The target was serine O-acetyltransferase from Bacteroidales, possibly a single domain of the enzyme.

Target sequence: MTIYQGCTIGGIHGKGAPVLGDGVVMYAGAKVVGKIKIGNNVVIGANAVVVEDIPDNAVVVGVPGKVVSLNASKITKYFN

Starting antibody Fv, with heavy (HC) and light (LC) chains each numbered sequentially: VH: EVQLQQSGPELVKPGASVKMSCKASGYTFAYRSMHWVKQKPGQGLEWIGYIYAGLDVIKYNEKFKGKATLTSDKSSSTAYMELSSLTSEDSAVYYCARNHTFDYWGQGTLVTVSA VL: DIVMTQSPATLSVTPGDRVSLSCRASQSIGKLLHWYRQKSHESPRLLIKYANILESGIPSRFSGSGSGSDFTLSINSVEPEDVGVYYCQNTAGEQTTFGSGTKLEIK

This is the structural model for those sequences.
Amino acid sequence: MTIYQGCTIGGIHGKGAPVLGDGVVMYAGAKVVGKIKIGNNVVIGANAVVVEDIPDNAVVVGVPGKVVSLNASKITKYFN
Amino acid sequence: EVQLQQSGPELVKPGASVKMSCKASGYTFAYRSMHWVKQKPGQGLEWIGYIYAGLDVIKYNEKFKGKATLTSDKSSSTAYMELSSLTSEDSAVYYCARNHTFDYWGQGTLVTVSA
Amino acid sequence: DIVMTQSPATLSVTPGDRVSLSCRASQSIGKLLHWYRQKSHESPRLLIKYANILESGIPSRFSGSGSGSDFTLSINSVEPEDVGVYYCQNTAGEQTTFGSGTKLEIK
Repeated sequence: MTIYQGCTIGGIHGKGAPVLGDGVVMYAGAKVVGKIKIGNNVVIGANAVVVEDIPDNAVVVGVPGKVVSLNASKITKYFN
Repeated sequence: EVQLQQSGPELVKPGASVKMSCKASGYTFAYRSMHWVKQKPGQGLEWIGYIYAGLDVIKYNEKFKGKATLTSDKSSSTAYMELSSLTSEDSAVYYCARNHTFDYWGQGTLVTVSA
Repeated sequence: DIVMTQSPATLSVTPGDRVSLSCRASQSIGKLLHWYRQKSHESPRLLIKYANILESGIPSRFSGSGSGSDFTLSINSVEPEDVGVYYCQNTAGEQTTFGSGTKLEIK
């Protein structure tokens, strides 16, 4: 998992916490919040706020986070 | 268990406004988006917009700007939609639905606009 | 807006039949396509998300396929409880849009 500056992975008090898969990349300021599952090889864009389950290989951007692609694995190859 | 409980049916006159509610339980309301969807009798589905109460983010379908107003009350875990300047074209069932993939739906609120 | 076209409008079948419902987008949407079933007098229910991911609690006889602009929902052995209207939904555009629906009936 790769995490850039200012990222947050947080549960909600008394409500559970995120579960992240392998190979997740969180760009600067990205947040993953609540009892949700993040799949493998997910890319979370800068300042995105992810608040729902995300499938494998997704690219997620915005607030609230929205899946905009399922081709994240092409992007992560350049960073390994 | 996630549940979305909507307010009861409304019979209203043309030109009036109506405000309906969607009460969420079984998850943290402020941390998920709530969408609204229109379905005219015997017809398909039309997306109205969403509210993300956690950061007061609201987005509308352009067709419903000026018609629908989305609000929420985090303390009661309730989303609201107000429809203004009602006409017969607004007669429909209105659903609330959770998340961008609409994984849970309310039971619907029937609005009938009748002279 | 991205226009979602569903075909056929109505499909009449016998229990046990394998059926396929078509959804076409007016431009490429990748796999950002979701399927719902609405039974009579009920709310829609999510069946398939992201073209081919079966939602938890949905029977395995349902499957989805396609990418880009052409998508298919398949039921490999229709049961009487599958009667209803099936809608596809695009989430790729600025505004989410639905197809007009395919009504599935039992003969």

All structures and binding effects described here were predicted by computation, not measured in a laboratory.

## Trial 1: LC L32W

LC Leu32, in CDR-L1, lay against target strand residues Val67 and Val68 and was changed to tryptophan. Predicted binding strength was far lower than for the starting design, which remained the current lead. The variant could not be placed reliably on the target, perhaps because the indole was too bulky for the space leucine had filled.

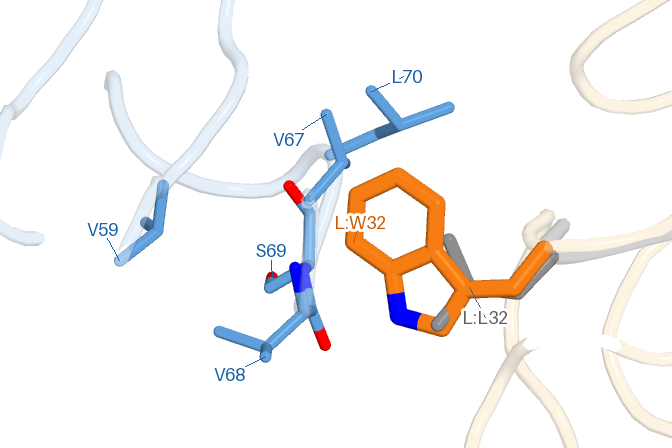
LC L32W laid onto the earlier design's pose near target Val67, Val68 and Ser69, with the old side chain gray, the new one orange and target residues blue. Each close-up shows one of several predicted models, with close polar atoms joined by dashes; the text counts only contacts that most of the models share.

## Trial 2: HC Y52F

HC Tyr52, in CDR-H2, contacted target Val51, Val63 and Pro64. Given Y52F, the model expected improved binding, and the variant became the current lead. Phenylalanine kept those contacts and added target Val49. Removing the hydroxyl probably let the ring settle into this nonpolar patch without burying a polar group.

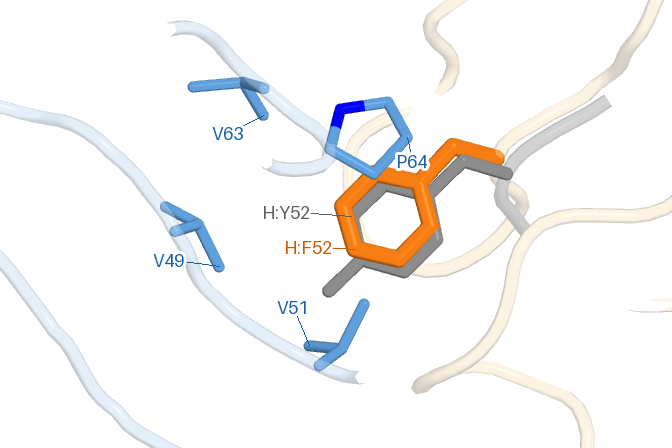
HC Y52F with target Val49, Val51, Val63 and Pro64.

## Trial 3: HC S33I and HC L55F

HC Ser33, in CDR-H1, only grazed target Glu52 and Pro64, while HC Leu55, in CDR-H2, only grazed target Val49 and Val63. The variant with S33I and L55F was predicted to associate more readily than the current lead, and both changes were carried forward. HC Ile33 met target Val51 and Pro64, and HC Phe55 rested against target Val49 and Val63, although HC His100 lost its hydrogen bond to the target Pro64 backbone. Fuller coverage of the hydrophobic patch probably outweighed that loss, but neither change was tested alone.

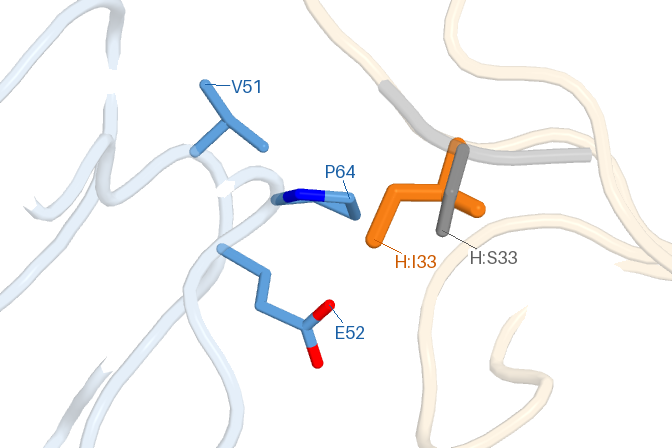
HC S33I with target Val51, Glu52 and Pro64.

## Trial 4: HC N99S

HC Asn99, in CDR-H3, lay against target Glu52. The prediction for N99S was that binding stayed about flat, so asparagine was retained. Serine still reached target Glu52, suggesting that either small polar residue served. Elsewhere, HC Arg32 lost its hydrogen bond to the target Lys35 backbone and HC Ile33 lost contact with target Val51, at no evident cost.

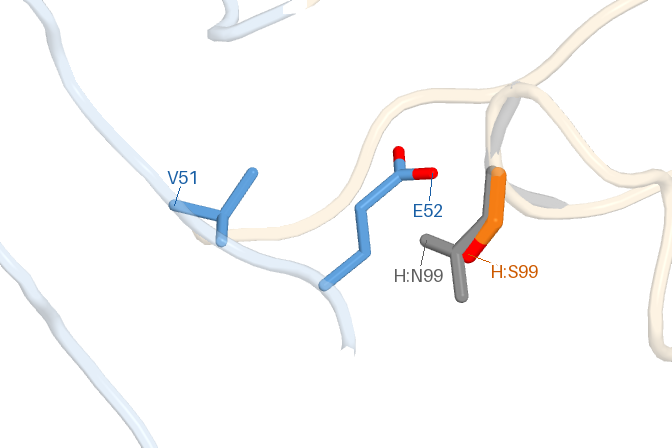
HC N99S with target Val51 and Glu52.

## Trial 5: LC L32K and LC T91N

LC Leu32 contacted target Val67 and Val68, and LC Thr91, in CDR-L3, hydrogen-bonded through its backbone to target Lys66. With L32K and T91N, computed binding strength was lower than for the current lead, and the pair was dropped. LC Asn91 preserved the backbone bond. LC Lys32 touched target Val68 and bonded to its backbone but left Val67. Trading a snug nonpolar fit for a charged side chain may have been the cost, though the changes were not separated.

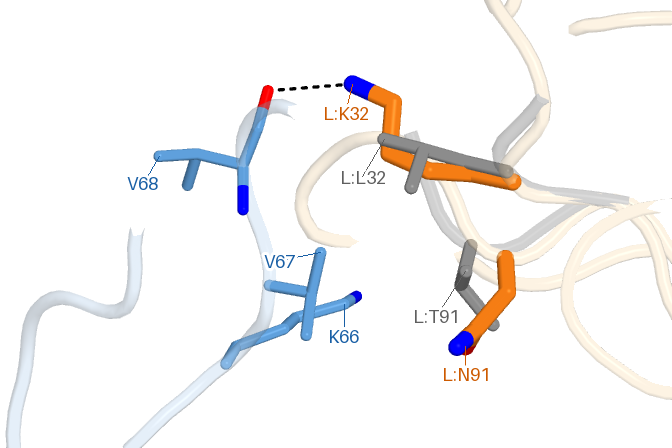
LC L32K and LC T91N with target Lys66, Val67 and Val68.

## Trial 6: LC G93Q

LC Gly93, in CDR-L3, also made a backbone hydrogen bond to target Lys66. Given G93Q, the model expected essentially unaltered binding, and glycine stayed. Glutamine made the same main-chain bond, and its side chain added no contact, which probably explained the indifference.

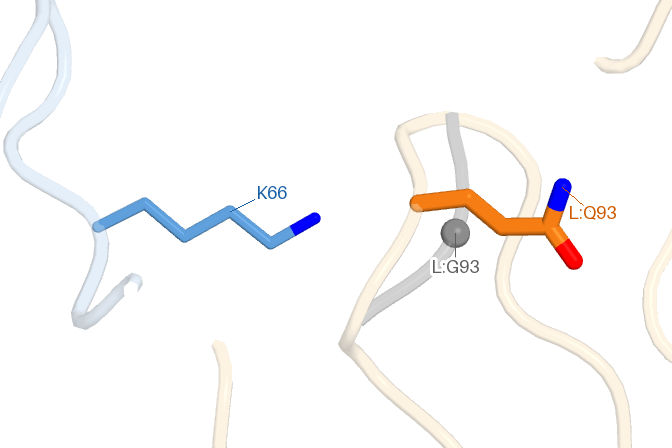
LC G93Q with target Lys66.

## Trial 7: LC Q95P

LC Gln95, in CDR-L3, had no persistent contact with the target. The Q95P variant was predicted to associate about as readily as the current lead and was not adopted. Proline also stayed clear of the target, but the bond from LC Gly93 to target Lys66 disappeared. Proline may have shifted the loop, and that bond appeared dispensable.

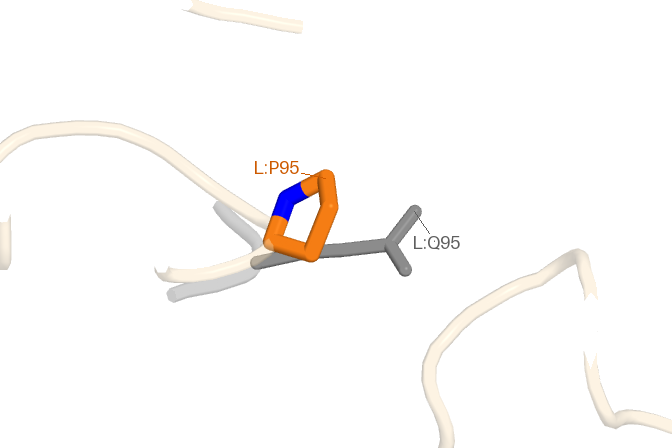
LC Q95P, with no target residue close enough to be drawn.

## Trial 8: LC L32F

LC Leu32, beside target Val67 and Val68, was next changed to phenylalanine. The computed verdict was that binding was sharply down, and leucine was kept. The ring touched both valines and target Ser69, while contact with target Val51 passed from HC Ile33 to HC Arg32. The contacts alone did not explain the drop. Together with L32W, the result suggested that an aromatic ring fitted this strand poorly even when it touched more of it.

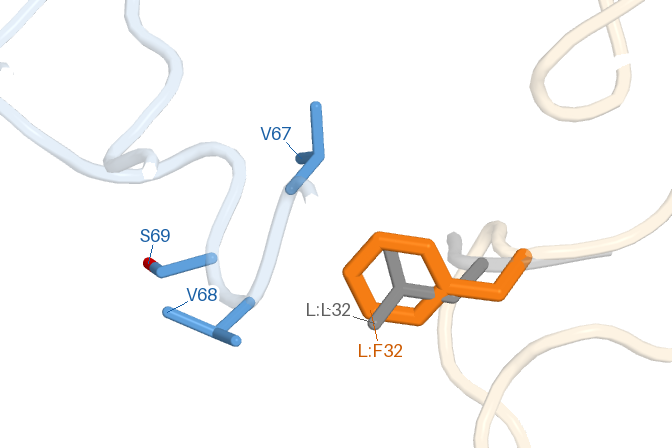
LC L32F with target Val67, Val68 and Ser69.

## Trial 9: HC T28L

HC Thr28, in CDR-H1, touched target loop residue Ile12. Predicted binding strength for the T28L variant was about level with the current lead, which stood. Leucine touched the same residue, and HC Arg32 gained side-chain contact with target Val51. A greasier side chain apparently had little more to bury here.

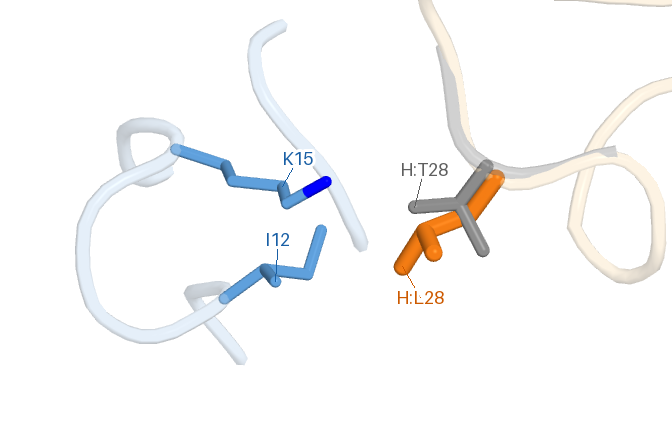
HC T28L with target Ile12 and Lys15.

## Trial 10: HC Y31F

HC Tyr31, in CDR-H1, rested against target Ile12 and Val33. Given Y31F, the model expected little difference in binding, and tyrosine remained. Phenylalanine preserved both contacts, and HC Arg32 again settled against target Val51. The ring seemed to do the work, with the hydroxyl neither helping nor hindering.

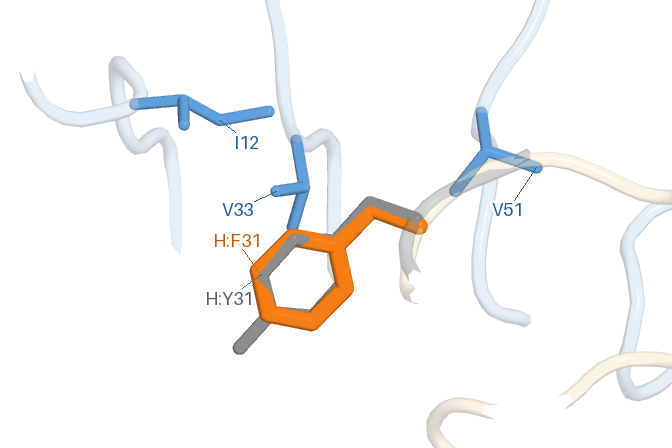
HC Y31F with target Ile12, Val33 and Val51.

## Trial 11: HC F52Y

HC Phe52 covered target Val49, Val51, Val63 and Pro64, and F52Y restored the original tyrosine. This variant was predicted to associate far less readily than the current lead and was discarded. Tyrosine held only target Val63 and Pro64, and HC Ile33 also lost target Val51. The hydroxyl probably pushed the ring off part of the patch, a penalty perhaps sharpened by the bulkier neighbors introduced in trial 3.

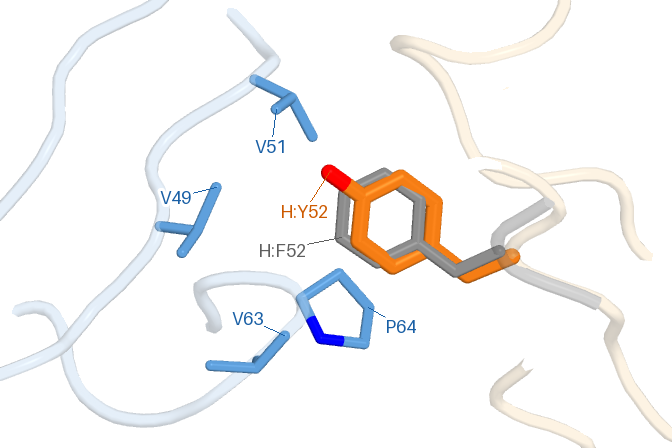
HC F52Y with target Val49, Val51, Val63 and Pro64.

## Trial 12: HC R32K

HC Arg32, in CDR-H1, hydrogen-bonded to the backbone of target Lys35 and Val51. For R32K, predicted binding was roughly flat, and arginine was retained. The shorter lysine bonded only to target Val51, with which HC Ile33 lost contact. As in trial 4, the bond to target Lys35 appeared to contribute little.

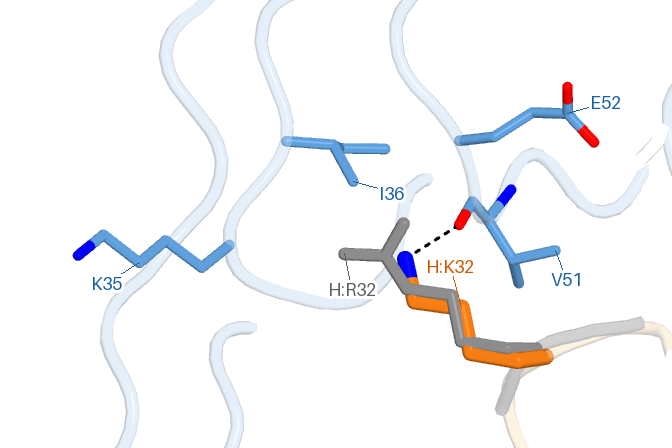
HC R32K with target Lys35, Ile36, Val51 and Glu52.

## Trial 13: HC R32H and LC Y50V

HC Arg32 bonded to the target Lys35 and Val51 backbone, while LC Tyr50, in CDR-L2, spanned target Pro55, Val67 and Leu70. With R32H and Y50V, computed binding strength was far lower than for the current lead, and neither change was kept. No dependable bound structure emerged. Valine was probably too small to cover the nonpolar surface beneath the tyrosine ring, but a contribution from histidine could not be excluded.

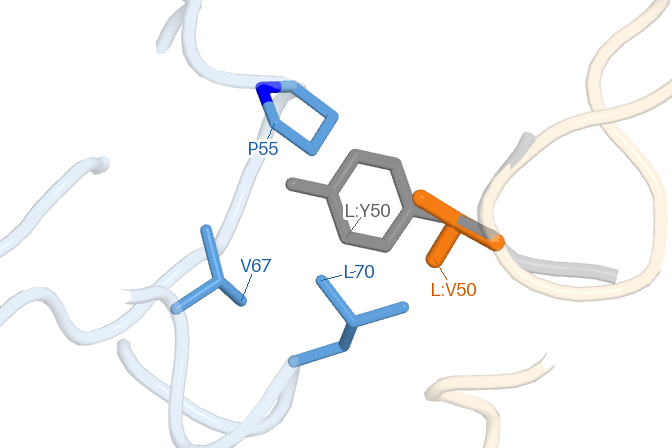
LC Y50V with target Pro55, Val67 and Leu70.

## Trial 14: HC R32F

HC Arg32 was changed to phenylalanine, which cannot make its side-chain hydrogen bonds to target Lys35 and Val51. Given R32F, the model expected binding to be about the same, and the current lead stood. Phenylalanine made no lasting target contact, while HC Tyr31 gained target Val51. Arginine's bonds thus seemed expendable, which pointed to LC Y50V as the likelier cause in trial 13, without proving it.

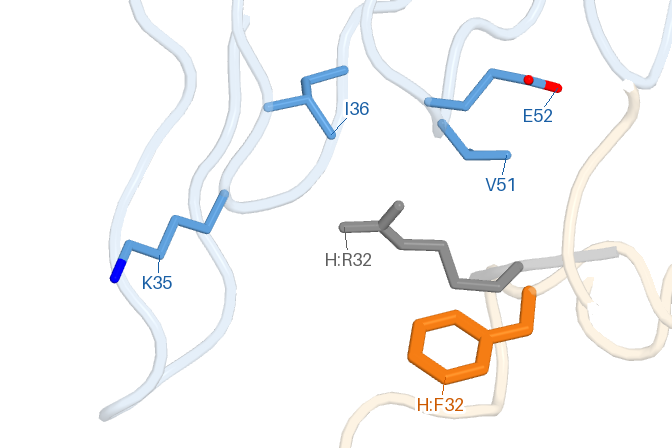
HC R32F with target Lys35, Ile36, Val51 and Glu52.

## Trial 15: HC F52Y and LC L32I

HC Phe52 lay over target Val49, Val51, Val63 and Pro64, and LC Leu32 against target Val67 and Val68. The variant with F52Y and L32I was predicted to associate far less readily than the current lead and was set aside. The HC losses at target Val49 and Val51 repeated those of trial 11, and LC Ile32 reached only target Val68. Because F52Y alone had produced a large predicted drop, the effect of isoleucine remained unresolved.

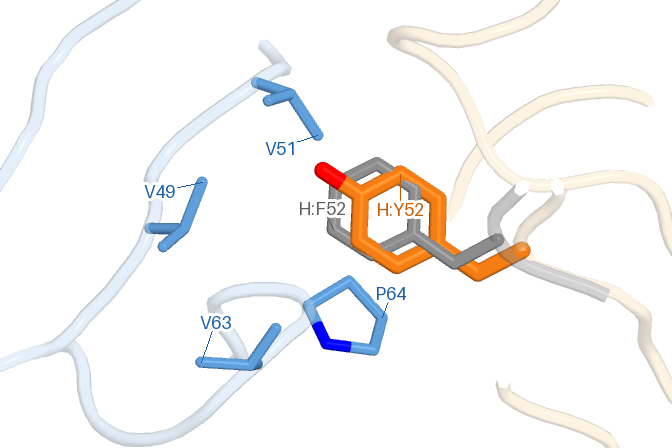
HC F52Y with target Val49, Val51, Val63 and Pro64.

## Trial 16: HC Y31R and LC I53K

HC Tyr31 contacted target Ile12 and Val33, and LC Ile53, in CDR-L2, contacted target Pro55. For Y31R with I53K, predicted binding was steeply down, and both were rejected. Those contacts survived, HC Arg31 added a hydrogen bond to the target Gly11 backbone, and HC Arg32 gained side-chain contact with target Val51. The contacts therefore did not explain the result. Placing positive charges against nonpolar residues may have carried a desolvation cost, though neither change was isolated.

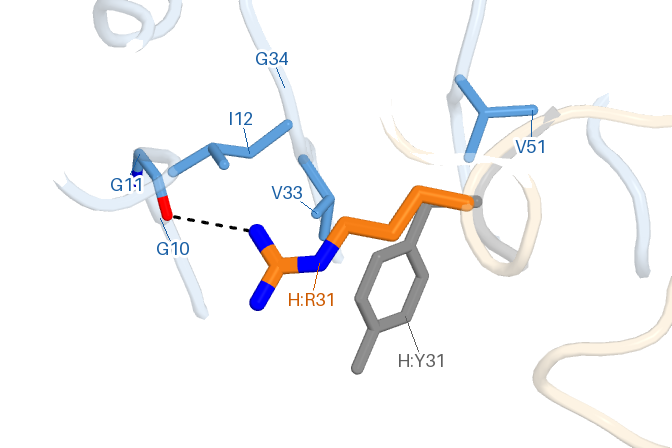
HC Y31R with target Gly11, Ile12, Val33 and Val51.

## Trial 17: HC H100W

HC His100, in CDR-H3, lay against target Glu52 and Lys66 and hydrogen-bonded through its backbone to Glu52. Predicted binding strength for the H100W variant was higher than for the current lead, which it replaced. Tryptophan kept the same partners and the backbone bond. No new contact accounted for the gain, but the larger ring may have covered more of the aliphatic stems of these charged side chains.

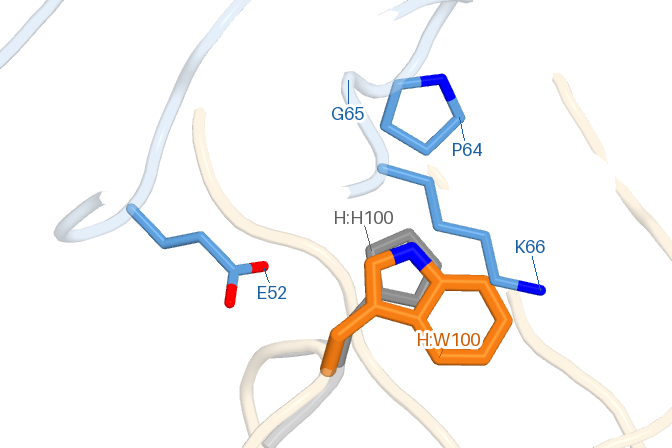
HC H100W with target Glu52, Pro64, Gly65 and Lys66.

## Trial 18: HC T28I and HC R32K

HC Thr28 touched target Ile12, and HC Arg32 bonded to the target Lys35 and Val51 backbone. Given T28I and R32K, the model expected nearly unaltered binding, and neither was carried forward. HC Ile28 touched target Lys15 as well as Ile12, while HC Lys32 bonded only to target Val51. This agreed with the tolerance seen earlier at both positions.

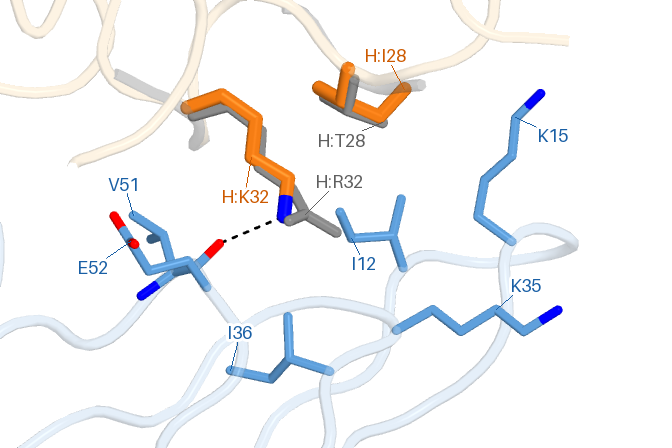
HC R32K and HC T28I with target Ile12, Lys15, Lys35, Ile36, Val51 and Glu52.

## Final design

The best design came from trial 17 and carried HC S33I, Y52F, L55F and H100W, with the LC unchanged. Its interface was modelled with confidence, and its predicted binding was far better than that of the start.

Final sequence: VH: EVQLQQSGPELVKPGASVKMSCKASGYTFAYRIMHWVKQKPGQGLEWIGYIFAGFDVIKYNEKFKGKATLTSDKSSSTAYMELSSLTSEDSAVYYCARNWTFDYWGQGTLVTVSA VL: DIVMTQSPATLSVTPGDRVSLSCRASQSIGKLLHWYRQKSHESPRLLIKYANILESGIPSRFSGSGSGSDFTLSINSVEPEDVGVYYCQNTAGEQTTFGSGTKLEIK

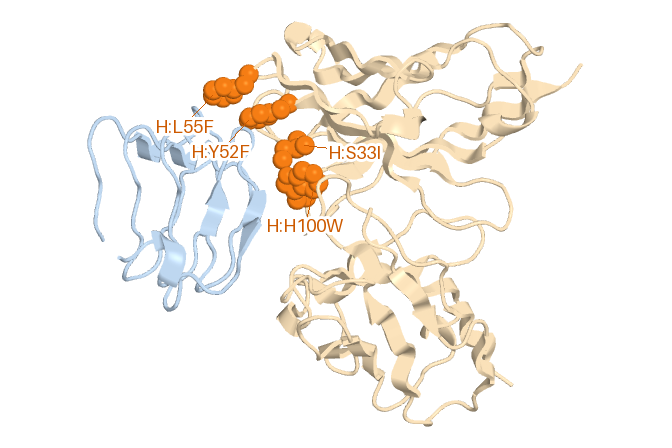
The whole final complex, with the target pale blue, the binder pale orange and side chains that differ from the start as orange spheres.

## What the target wanted

The predictions favored nonpolar coverage of target Val49, Val51, Val63 and Pro64. Phenylalanine at HC 52 had the clearest support, and isoleucine at HC 33 and phenylalanine at HC 55 helped as a pair. Against target Glu52 and Lys66, tryptophan was preferred to histidine at HC 100. Along target Val67 and Val68, no tested replacement improved on the medium-sized, aliphatic leucine at LC 32. The neighboring LC Tyr50 probably needed its broad ring to span target Pro55, Val67 and Leu70.

HC 28, 32 and 99 and LC 93 and 95 tolerated substitution without predicted gain, and HC 31 accepted either tyrosine or phenylalanine. The predictions argued against a hydroxyl on the HC 52 ring and against aromatic bulk at LC 32. Less certainly, since these changes came in pairs, they also disfavored shrinking LC 50 and placing positive charges against nonpolar target residues at HC 31, LC 32 or LC 53. Overall, they favored well-fitted hydrophobic side chains over additional hydrogen bonds.